Researcher: The target is peroxiredoxin from Microbacterium.

Target sequence: MLSIGDVAPEFDLPDQHGRRLRLSDLRGTRTVLVFLPLAFSAVCAGELEQLSADERIFEAAGAEVVGVTVDSMFSLRAWADSVATSIRLLSDFWPHGAVSARYEAFDAARGRAQRVTVAIDGEGRVVTTFSTPADRARTTEMYVSALAEFDRSA

Starting binder sequence: MSFEDFIKLIEEGVEFAKTFKINEFHKEDGEEYYKFQRESFDKLYEKYGVTEEEVQKRFEEEIQ

Modelled complex:
């Protein structure tokens, strides 16, 4: 995983609505990038629902939550609609997993993202990272701990 | 491409993506899943006479 203090790798990816998001667009904003293995999987569906339910903790910390998977934009749109979430999901579909790999969050053997979370400050530097195995959802407590790190580095 | 065709392409792509669901069984091999998606959407783009790059550019135009 990336190290604390690293310059976060740049990205330029479309979300599920075709609207592109660049890391540079998020300067001045705290960002929590949530890498998810694949749309529609049971664990990922639960995580997306949890993130939607917990939006207040991110809002209170002044942080934007953004999901990233290697699925196509069309798959992400279908998935987001089925969960009824407004969370932005970025399509790291082409080149397949290239952004996920730059974030050290790509499982090349399986061709999908790993459950890696990267907290990035408003200057584009990594504040903290955490991960879980492919079969275990990240918890609200893990997100709360990561958000607290923004205040330690301030 | 016309706005009508652009909307139809999007709707068709999303509806087709719903058929990829969505049991853990076919998620076991992300490379094979990627290849299937790539081939499917390339056929969709070909049907409408466009490239993926042209579709992405058109999204940018419509969002402005």
């Amino acid at each position: 995983m990336l190290s604390i203090g690293d310059v976060a790798p740049e990205f330029d990816l479309p979300d599920q609505h075709g609207r592109r998001l660049r890391l540079s667009d998020l300067r001045g904003t705290r960002t929590v990038l949530v890498f998810l293995p694949l749309a529609f999987s049971a664990v990922c569906a639960g995580e997306l629902e949890q993130l939607s339910a917990d939006e207040r903790i991110f809002e209170a910390a002044g942080a934007e939550v953004v999901g990233v998977t290697v699925d196509s934009m069309f798959s992400l749109r279908a998935w987001a609609d089925s969960v009824a979430t407004s969370i932005r999901l970025l399509s790291d579909f082409w080149p397949h997993g290239a952004v996920s790999a730059r974030y050290e969050a790509f499982d090349a053997a399986r061709g999908r993202a790993q459950r890696v979370t990267v907290a990035i400050d408003g200057e584009g530097r990594v504040v903290t990272t955490f991960s879980t195995p492919a079969d275990r959802a990240r918890t609200t407590e893990m997100y709360v701990s990561a958000l607290a790190e923004f205040d330690r580095s301030a | 491409m016309s706005f009508e065709d652009f909307i139809k392409l999007i709707e068709e792509g999303v509806e087709f993506a719903k058929t990829f669901k969505i049991n853990e069984f076919h998620k076991e091999d992300g490379e094979e899943y990627y290849k299937f998606q790539r081939e499917s959407f390339d056929k969709l783009y070909e049907k409408y006479g466009v490239t993926e790059e042209e579709v992405q550019k058109r999204f940018e135009e419509e969002i402005q």

Modeller: Every structure and binding outcome here comes from prediction, not measurement.

Researcher: What does L9Y, in the binder's first helix, do?

Modeller: Predicted affinity falls sharply. L9 rests against the target's F74, whereas the tyrosine candidate has no reliable bound pose. The larger ring may not fit there.

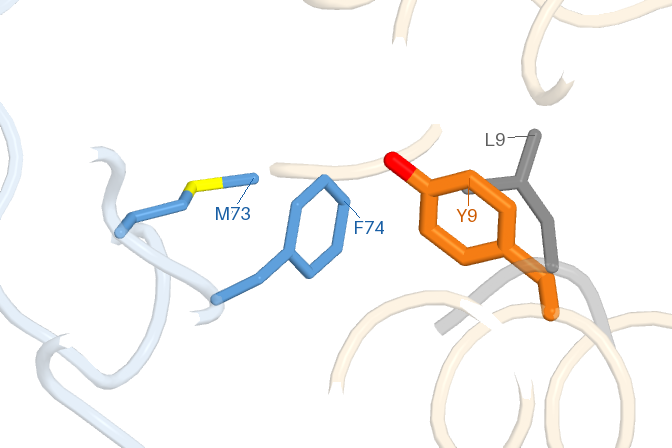
L9Y near target M73 and F74, with the old side chain gray, the new one orange and target residues blue. The close-ups each come from a single predicted structure, whose polar contacts are dashed; the description keeps to bonds found in a majority of the models.

Researcher: And Y34F, in the second helix?

Modeller: The modelled interface deteriorates. Both rings lie against target F93, W94 and H96, so the contacts don't explain it. Phenylalanine lacks only the hydroxyl, which suggests that a polar group on the ring is useful here.

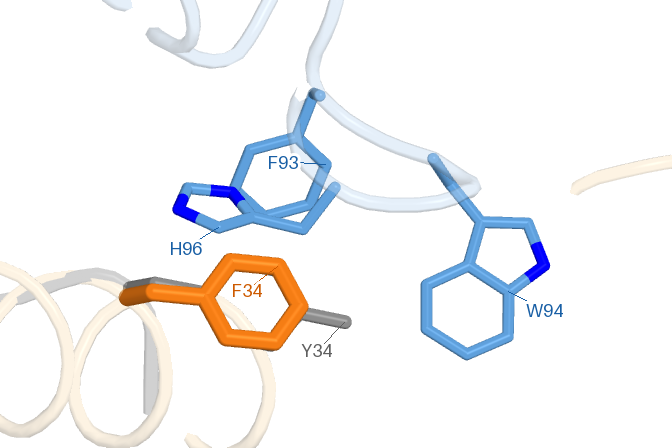
Y34F beside target F93, W94 and H96.

Researcher: What about E28W, in the loop between those helices?

Modeller: It is computed to be unfavorable. Tryptophan only grazes target R112, as glutamate did, although binder Y33 gains contact with target D71. Losing a negative charge near the arginine may be the cost.

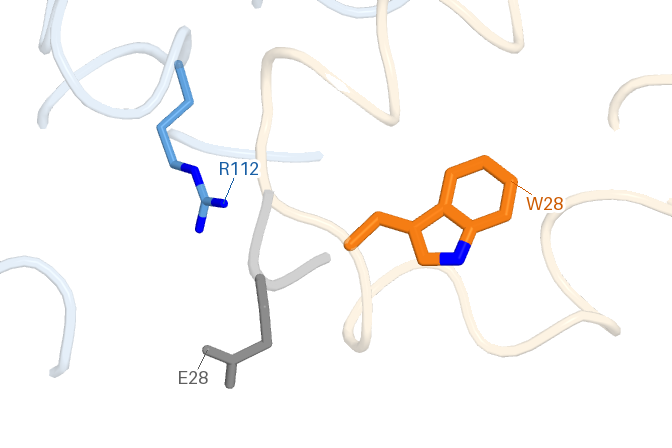
E28W near target R112.

Researcher: How does F59H fare in the third helix?

Modeller: Predicted affinity falls. F59 lies against target H17, G18 and M73. Histidine keeps H17 and G18 and hydrogen-bonds to the H17 backbone, but loses M73, while other contacts come and go. The new bond seemingly cannot replace phenylalanine's hydrophobic contact with the methionine.

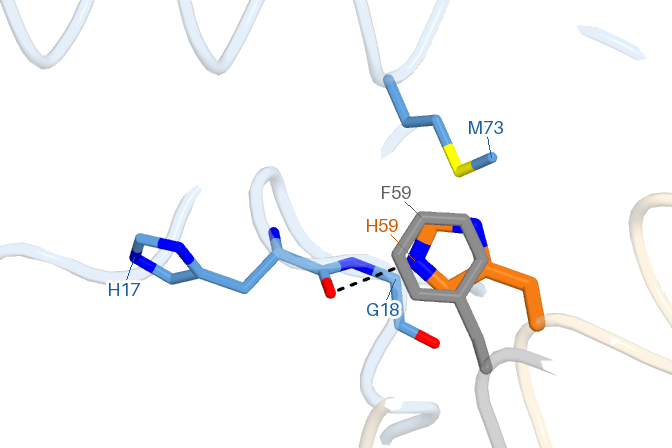
F59H with target H17, G18 and M73.

Researcher: What happens with R38F, in the second helix?

Modeller: The modelled interface gets worse. Binder R38 leans on target F93, but with phenylalanine the complex cannot be placed with confidence. Arginine's long, flexible chain may suit this spot better than a rigid ring.

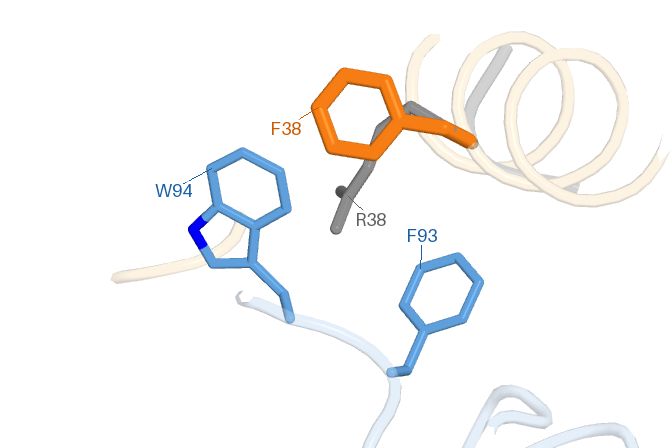
R38F next to target F93 and W94.

Researcher: Back at position 9, what does L9I give?

Modeller: A drop in predicted affinity. Isoleucine hardly reaches target F74. Binder R38 also loses target F93, and binder Q56 loses its hydrogen bond to target R20. Together with the tyrosine result, this suggests that leucine's shape matters as well as its hydrophobicity.

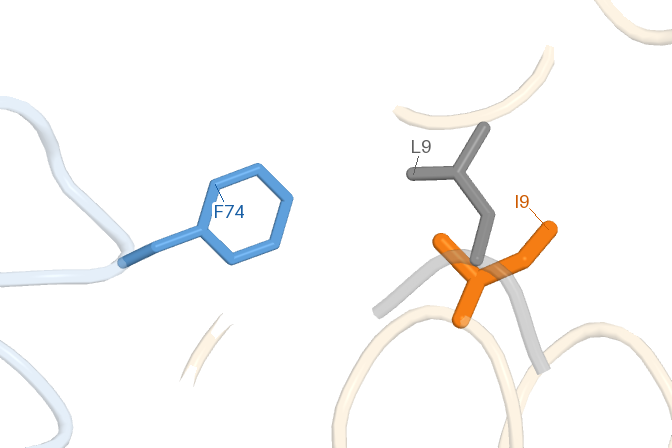
L9I beside target F74.

Researcher: And E31D, at the start of the second helix?

Modeller: That substitution is computed to be unfavorable. Both residues make the same backbone-to-backbone hydrogen bond with target R110. Farther away, target R20 exchanges its hydrogen bond with binder Q56 for contact with binder E60. The local contacts offer no clear cause.

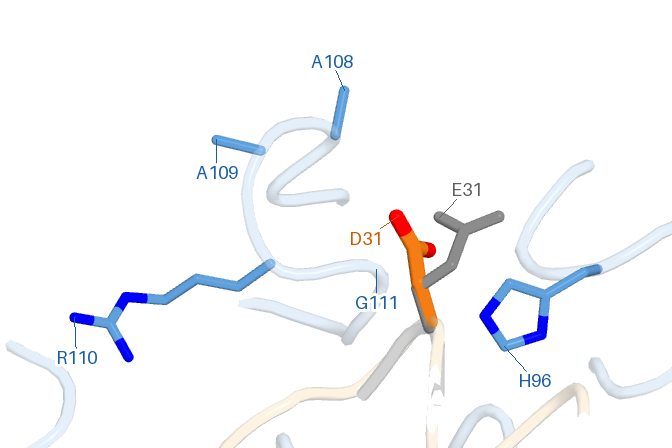
E31D near target H96 and A108 through G111.

Researcher: What about I63N, near the binder's C-terminus?

Modeller: Predicted affinity rises, and this candidate becomes the template. Asparagine keeps isoleucine's contact with target R19 and adds a hydrogen bond to the backbone of target G18. An amide probably suits this polar edge because it can pair with backbone groups, which a hydrocarbon side chain cannot.

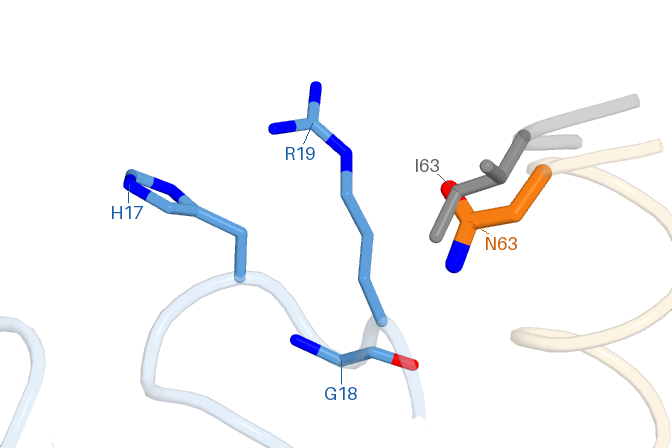
I63N with target H17, G18 and R19.

Researcher: How do G13Y, E28D and Y34I do together?

Modeller: The modelled interface deteriorates badly, and no dependable pose emerges. In the template, G13 in the first helix just brushes target F74, E28 brushes target R112, and Y34 sits against target F93 and H96. Added bulk at 13 or the missing ring at 34 could be responsible, but the effects cannot be separated.

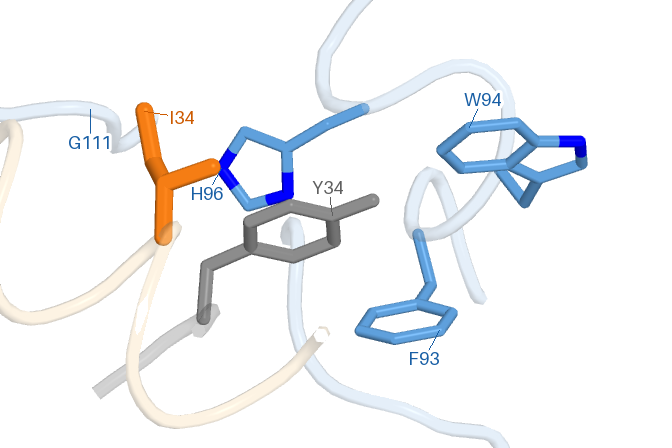
Y34I among target F93, W94, H96 and G111.

Researcher: And V14L, in the first helix?

Modeller: Predicted affinity declines. Valine touches target F74, R77 and A78. Leucine retains R77 and A78 but gives up F74, and binder A17 loses target S75. The longer side chain may hold this helix slightly away from the target.

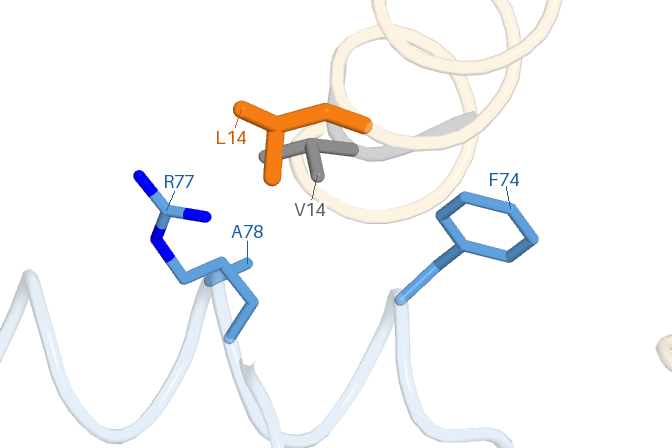
V14L against target F74, R77 and A78.

Researcher: What does A17S do, a turn farther along?

Modeller: It is computed to be strongly unfavorable. Binder A17 nestles against target F74 and S75. Serine hydrogen-bonds to S75 but loses F74. Binder F59 gains F74 and binder N63 bonds to the target's H17 backbone, yet these don't compensate. A small nonpolar group seems to suit this site, though the contacts hardly explain so large a loss.

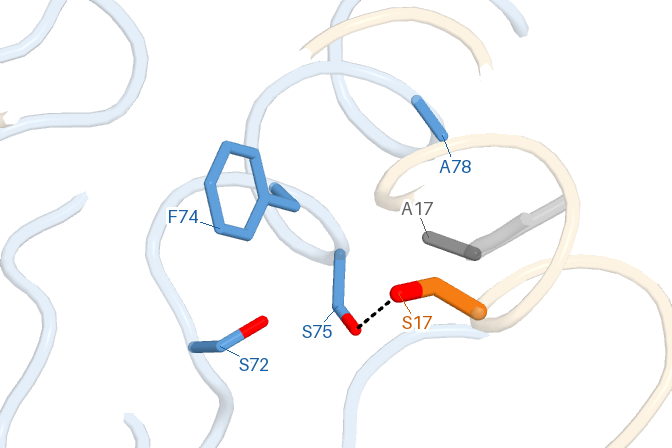
A17S near target S72, F74, S75 and A78.

Researcher: What about G13R?

Modeller: Predicted affinity falls steeply. Glycine sits at the fringe of target F74, and arginine leaves no trustworthy pose. As may have happened with tyrosine here, a large side chain probably keeps the helix from approaching closely.

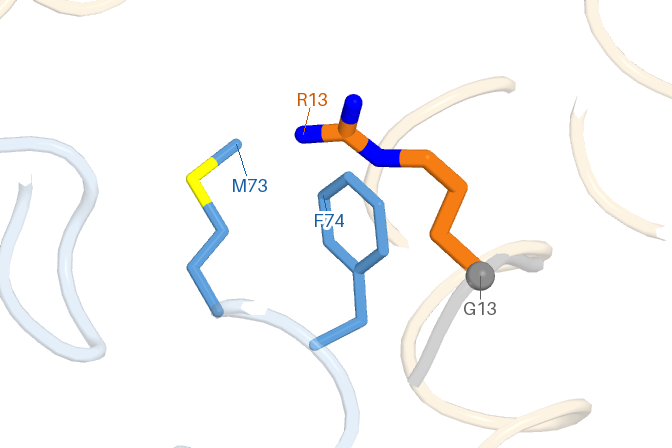
G13R beside target M73 and F74.

Researcher: And A17I?

Modeller: The modelled interface worsens greatly. Isoleucine keeps alanine's contacts with target F74 and S75 and also reaches target F40, so lost contacts are not the explanation. Taken with serine, it suggests a site that tolerates little beyond a methyl group.

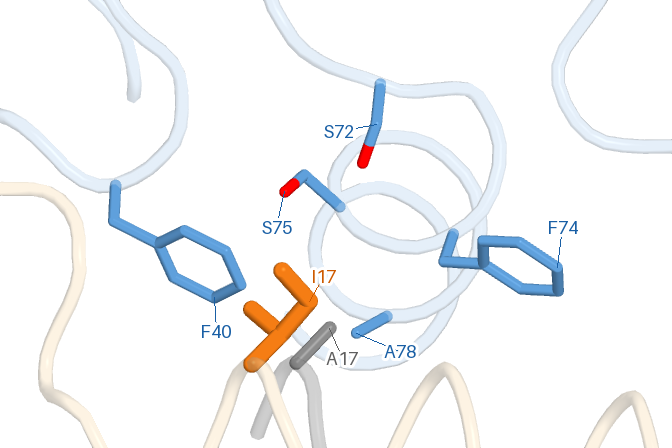
A17I among target F40, S72, F74, S75 and A78.

Researcher: What comes of combining H26Q, E31T and Y34W?

Modeller: The modelled interface improves, giving a new template. In the loop, Q26 settles against target L38, which histidine only skimmed. T31, like glutamate, makes only glancing contact with target H96, R110 and G111. W34 keeps tyrosine's contacts with target F93 and H96, adds W94, and hydrogen-bonds to the F93 backbone. Binder I22 also gains target L38, and binder Q37 bonds to target D71 and the S72 backbone.

A broad ring with a hydrogen-bond donor plausibly suits this aromatic patch, consistent with Y34F, but no single substitution can take the credit.

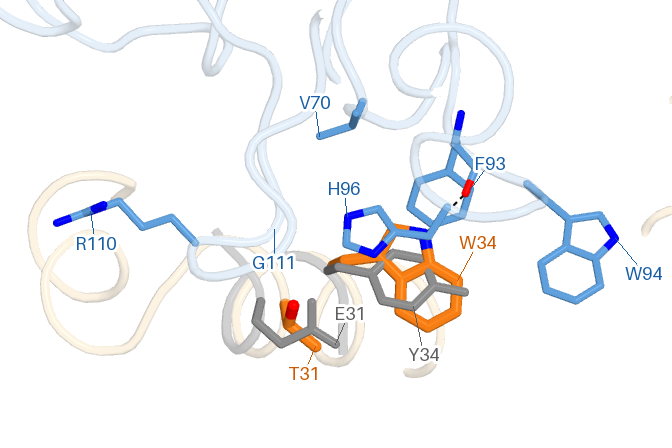
Y34W and E31T with target V70, F93, W94, H96, R110 and G111.

Researcher: And Q26Y, Y45I and N63W together?

Modeller: They are computed to be very unfavorable, with no credible bound arrangement. In the template, Q26 touches target L38, Y45 in the second helix touches target F74, and N63 bonds to the backbone of target H17 and G18 while lying against R19. All these contacts are disturbed at once, so the cause is unresolved.

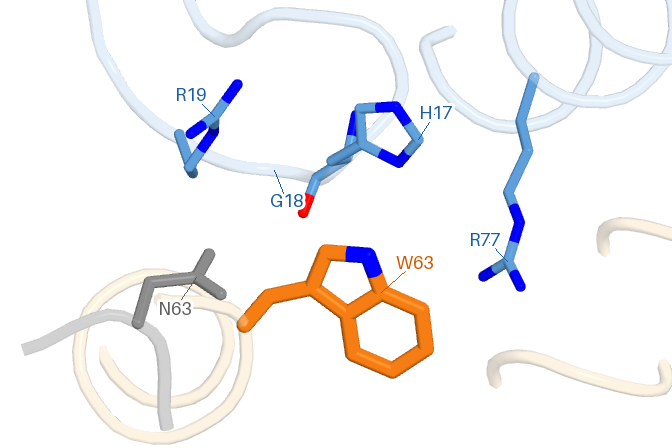
N63W near target H17, G18, R19 and R77.

Researcher: What does G30T do in the loop?

Modeller: Predicted affinity rises, and the substitution joins the template. Glycine bonds to target R110 through its backbone. Threonine can use its hydroxyl to bond to the R110 backbone, and it also rests against that residue.

The pose shifts too. Binder E24 gains hydrogen bonds to target S41 and R112, and binder W34 takes over target L38 from binder Y33. The bonds from W34 to the target's F93 backbone and from binder Q37 to target D71 disappear. The gain may therefore reflect the whole rearrangement.

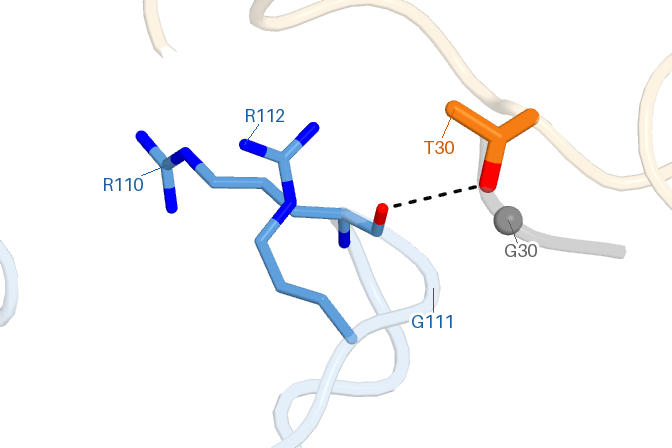
G30T with target R110, G111 and R112, the old binder laid onto the new pose.

Researcher: How about A17F, N23Q and F41P?

Modeller: The modelled interface deteriorates severely, and the binder's placement becomes uncertain. Previously, binder A17 met target F74 and S75, loop residue N23 grazed target R112, and binder F41 covered target S72, F74 and F93. Phenylalanine may crowd position 17, while proline removes a ring and probably disrupts the second helix. Neither explanation is isolated here.

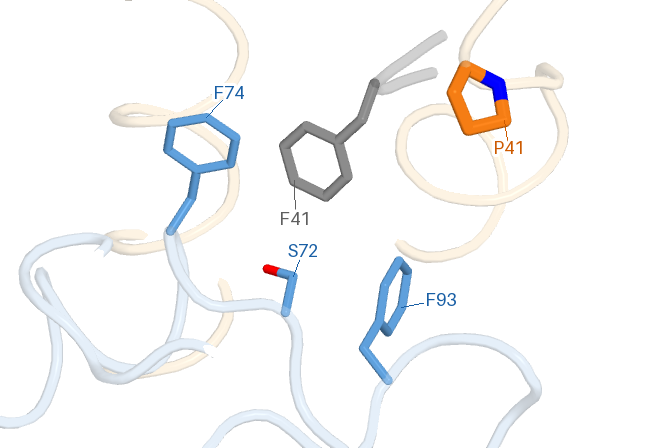
F41P with target S72, F74 and F93, the variant laid onto the earlier design's pose.

Researcher: And K35S, in the second helix?

Modeller: Predicted affinity goes down. Lysine only just reaches target W94, and serine has no consistent target contact. The binder's loop also loses its hydrogen bonds from E24 to target S41 and R112, and from the Q26 backbone to R112. Lysine may support that loop indirectly, perhaps by stabilizing the adjoining helix.

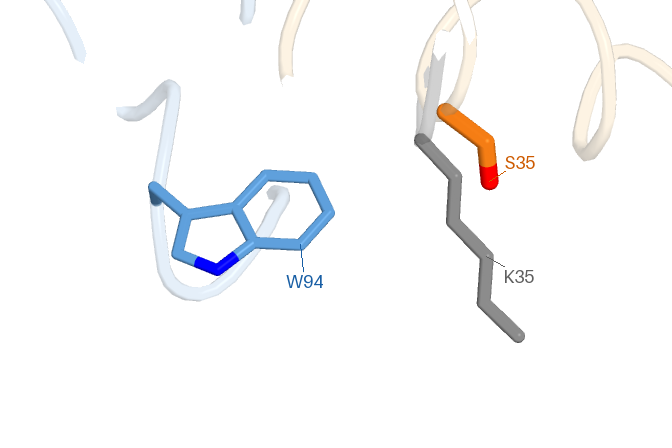
K35S near target W94.

Researcher: What about E28L?

Modeller: It is computed to be highly unfavorable. Glutamate now lightly touches target A109, while leucine makes no lasting contact, and the same E24 and Q26 bonds vanish. As with tryptophan earlier, a hydrophobic residue seems ill-suited to this probably exposed loop position.

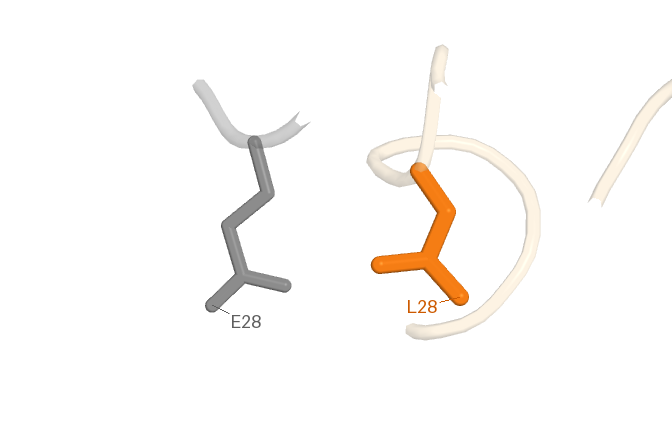
E28L, with the old binder laid onto the new pose and no target residue close enough to draw.

Researcher: Which design is best overall?

Modeller: The template carrying H26Q, G30T, E31T, Y34W and I63N. Its predicted binding is far better than the starting design's, and its interface is modelled with confidence.

Final binder sequence: MSFEDFIKLIEEGVEFAKTFKINEFQKEDTTEYWKFQRESFDKLYEKYGVTEEEVQKRFEEENQ

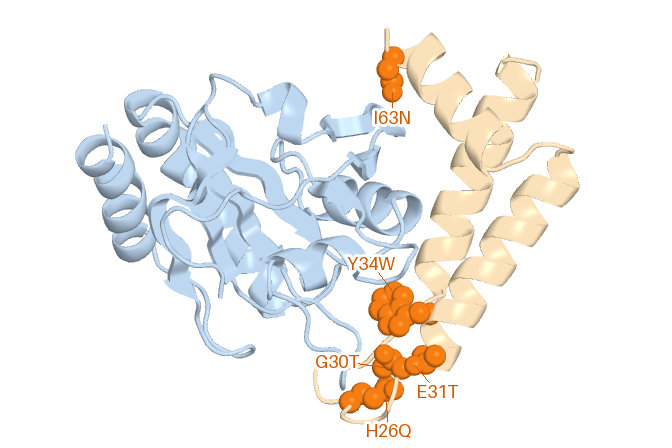
The final complex, with the target pale blue, the binder pale orange and side chains that differ from the start as orange spheres.

Researcher: What does this target want from a binder?

Modeller: The predictions favor a close, largely hydrophobic fit around target F74, supplied by binder L9, V14, A17, F41 and Y45. Leucine is preferred at 9, valine at 14, and very small residues at 13 and 17. At target F93 and H96, they favor an aromatic residue at 34 that can also hydrogen-bond, with binder R38 alongside. In the final model, W34 bonds to target H96 and the G111 backbone.

The edges call for well-placed polar groups. Binder T30 bonds to the target's R110 backbone, binder E24 and Q26 hold target R112, and binder N63 meets the backbone around target H17 and G18, next to where binder F59 covers target M73.

The predictions argue against added bulk near target F74, polar replacements at binder 17 or 59, and hydrophobic residues at 28. They also favor keeping E28 and K35, which have little direct contact but appear to support the loop's hydrogen bonds.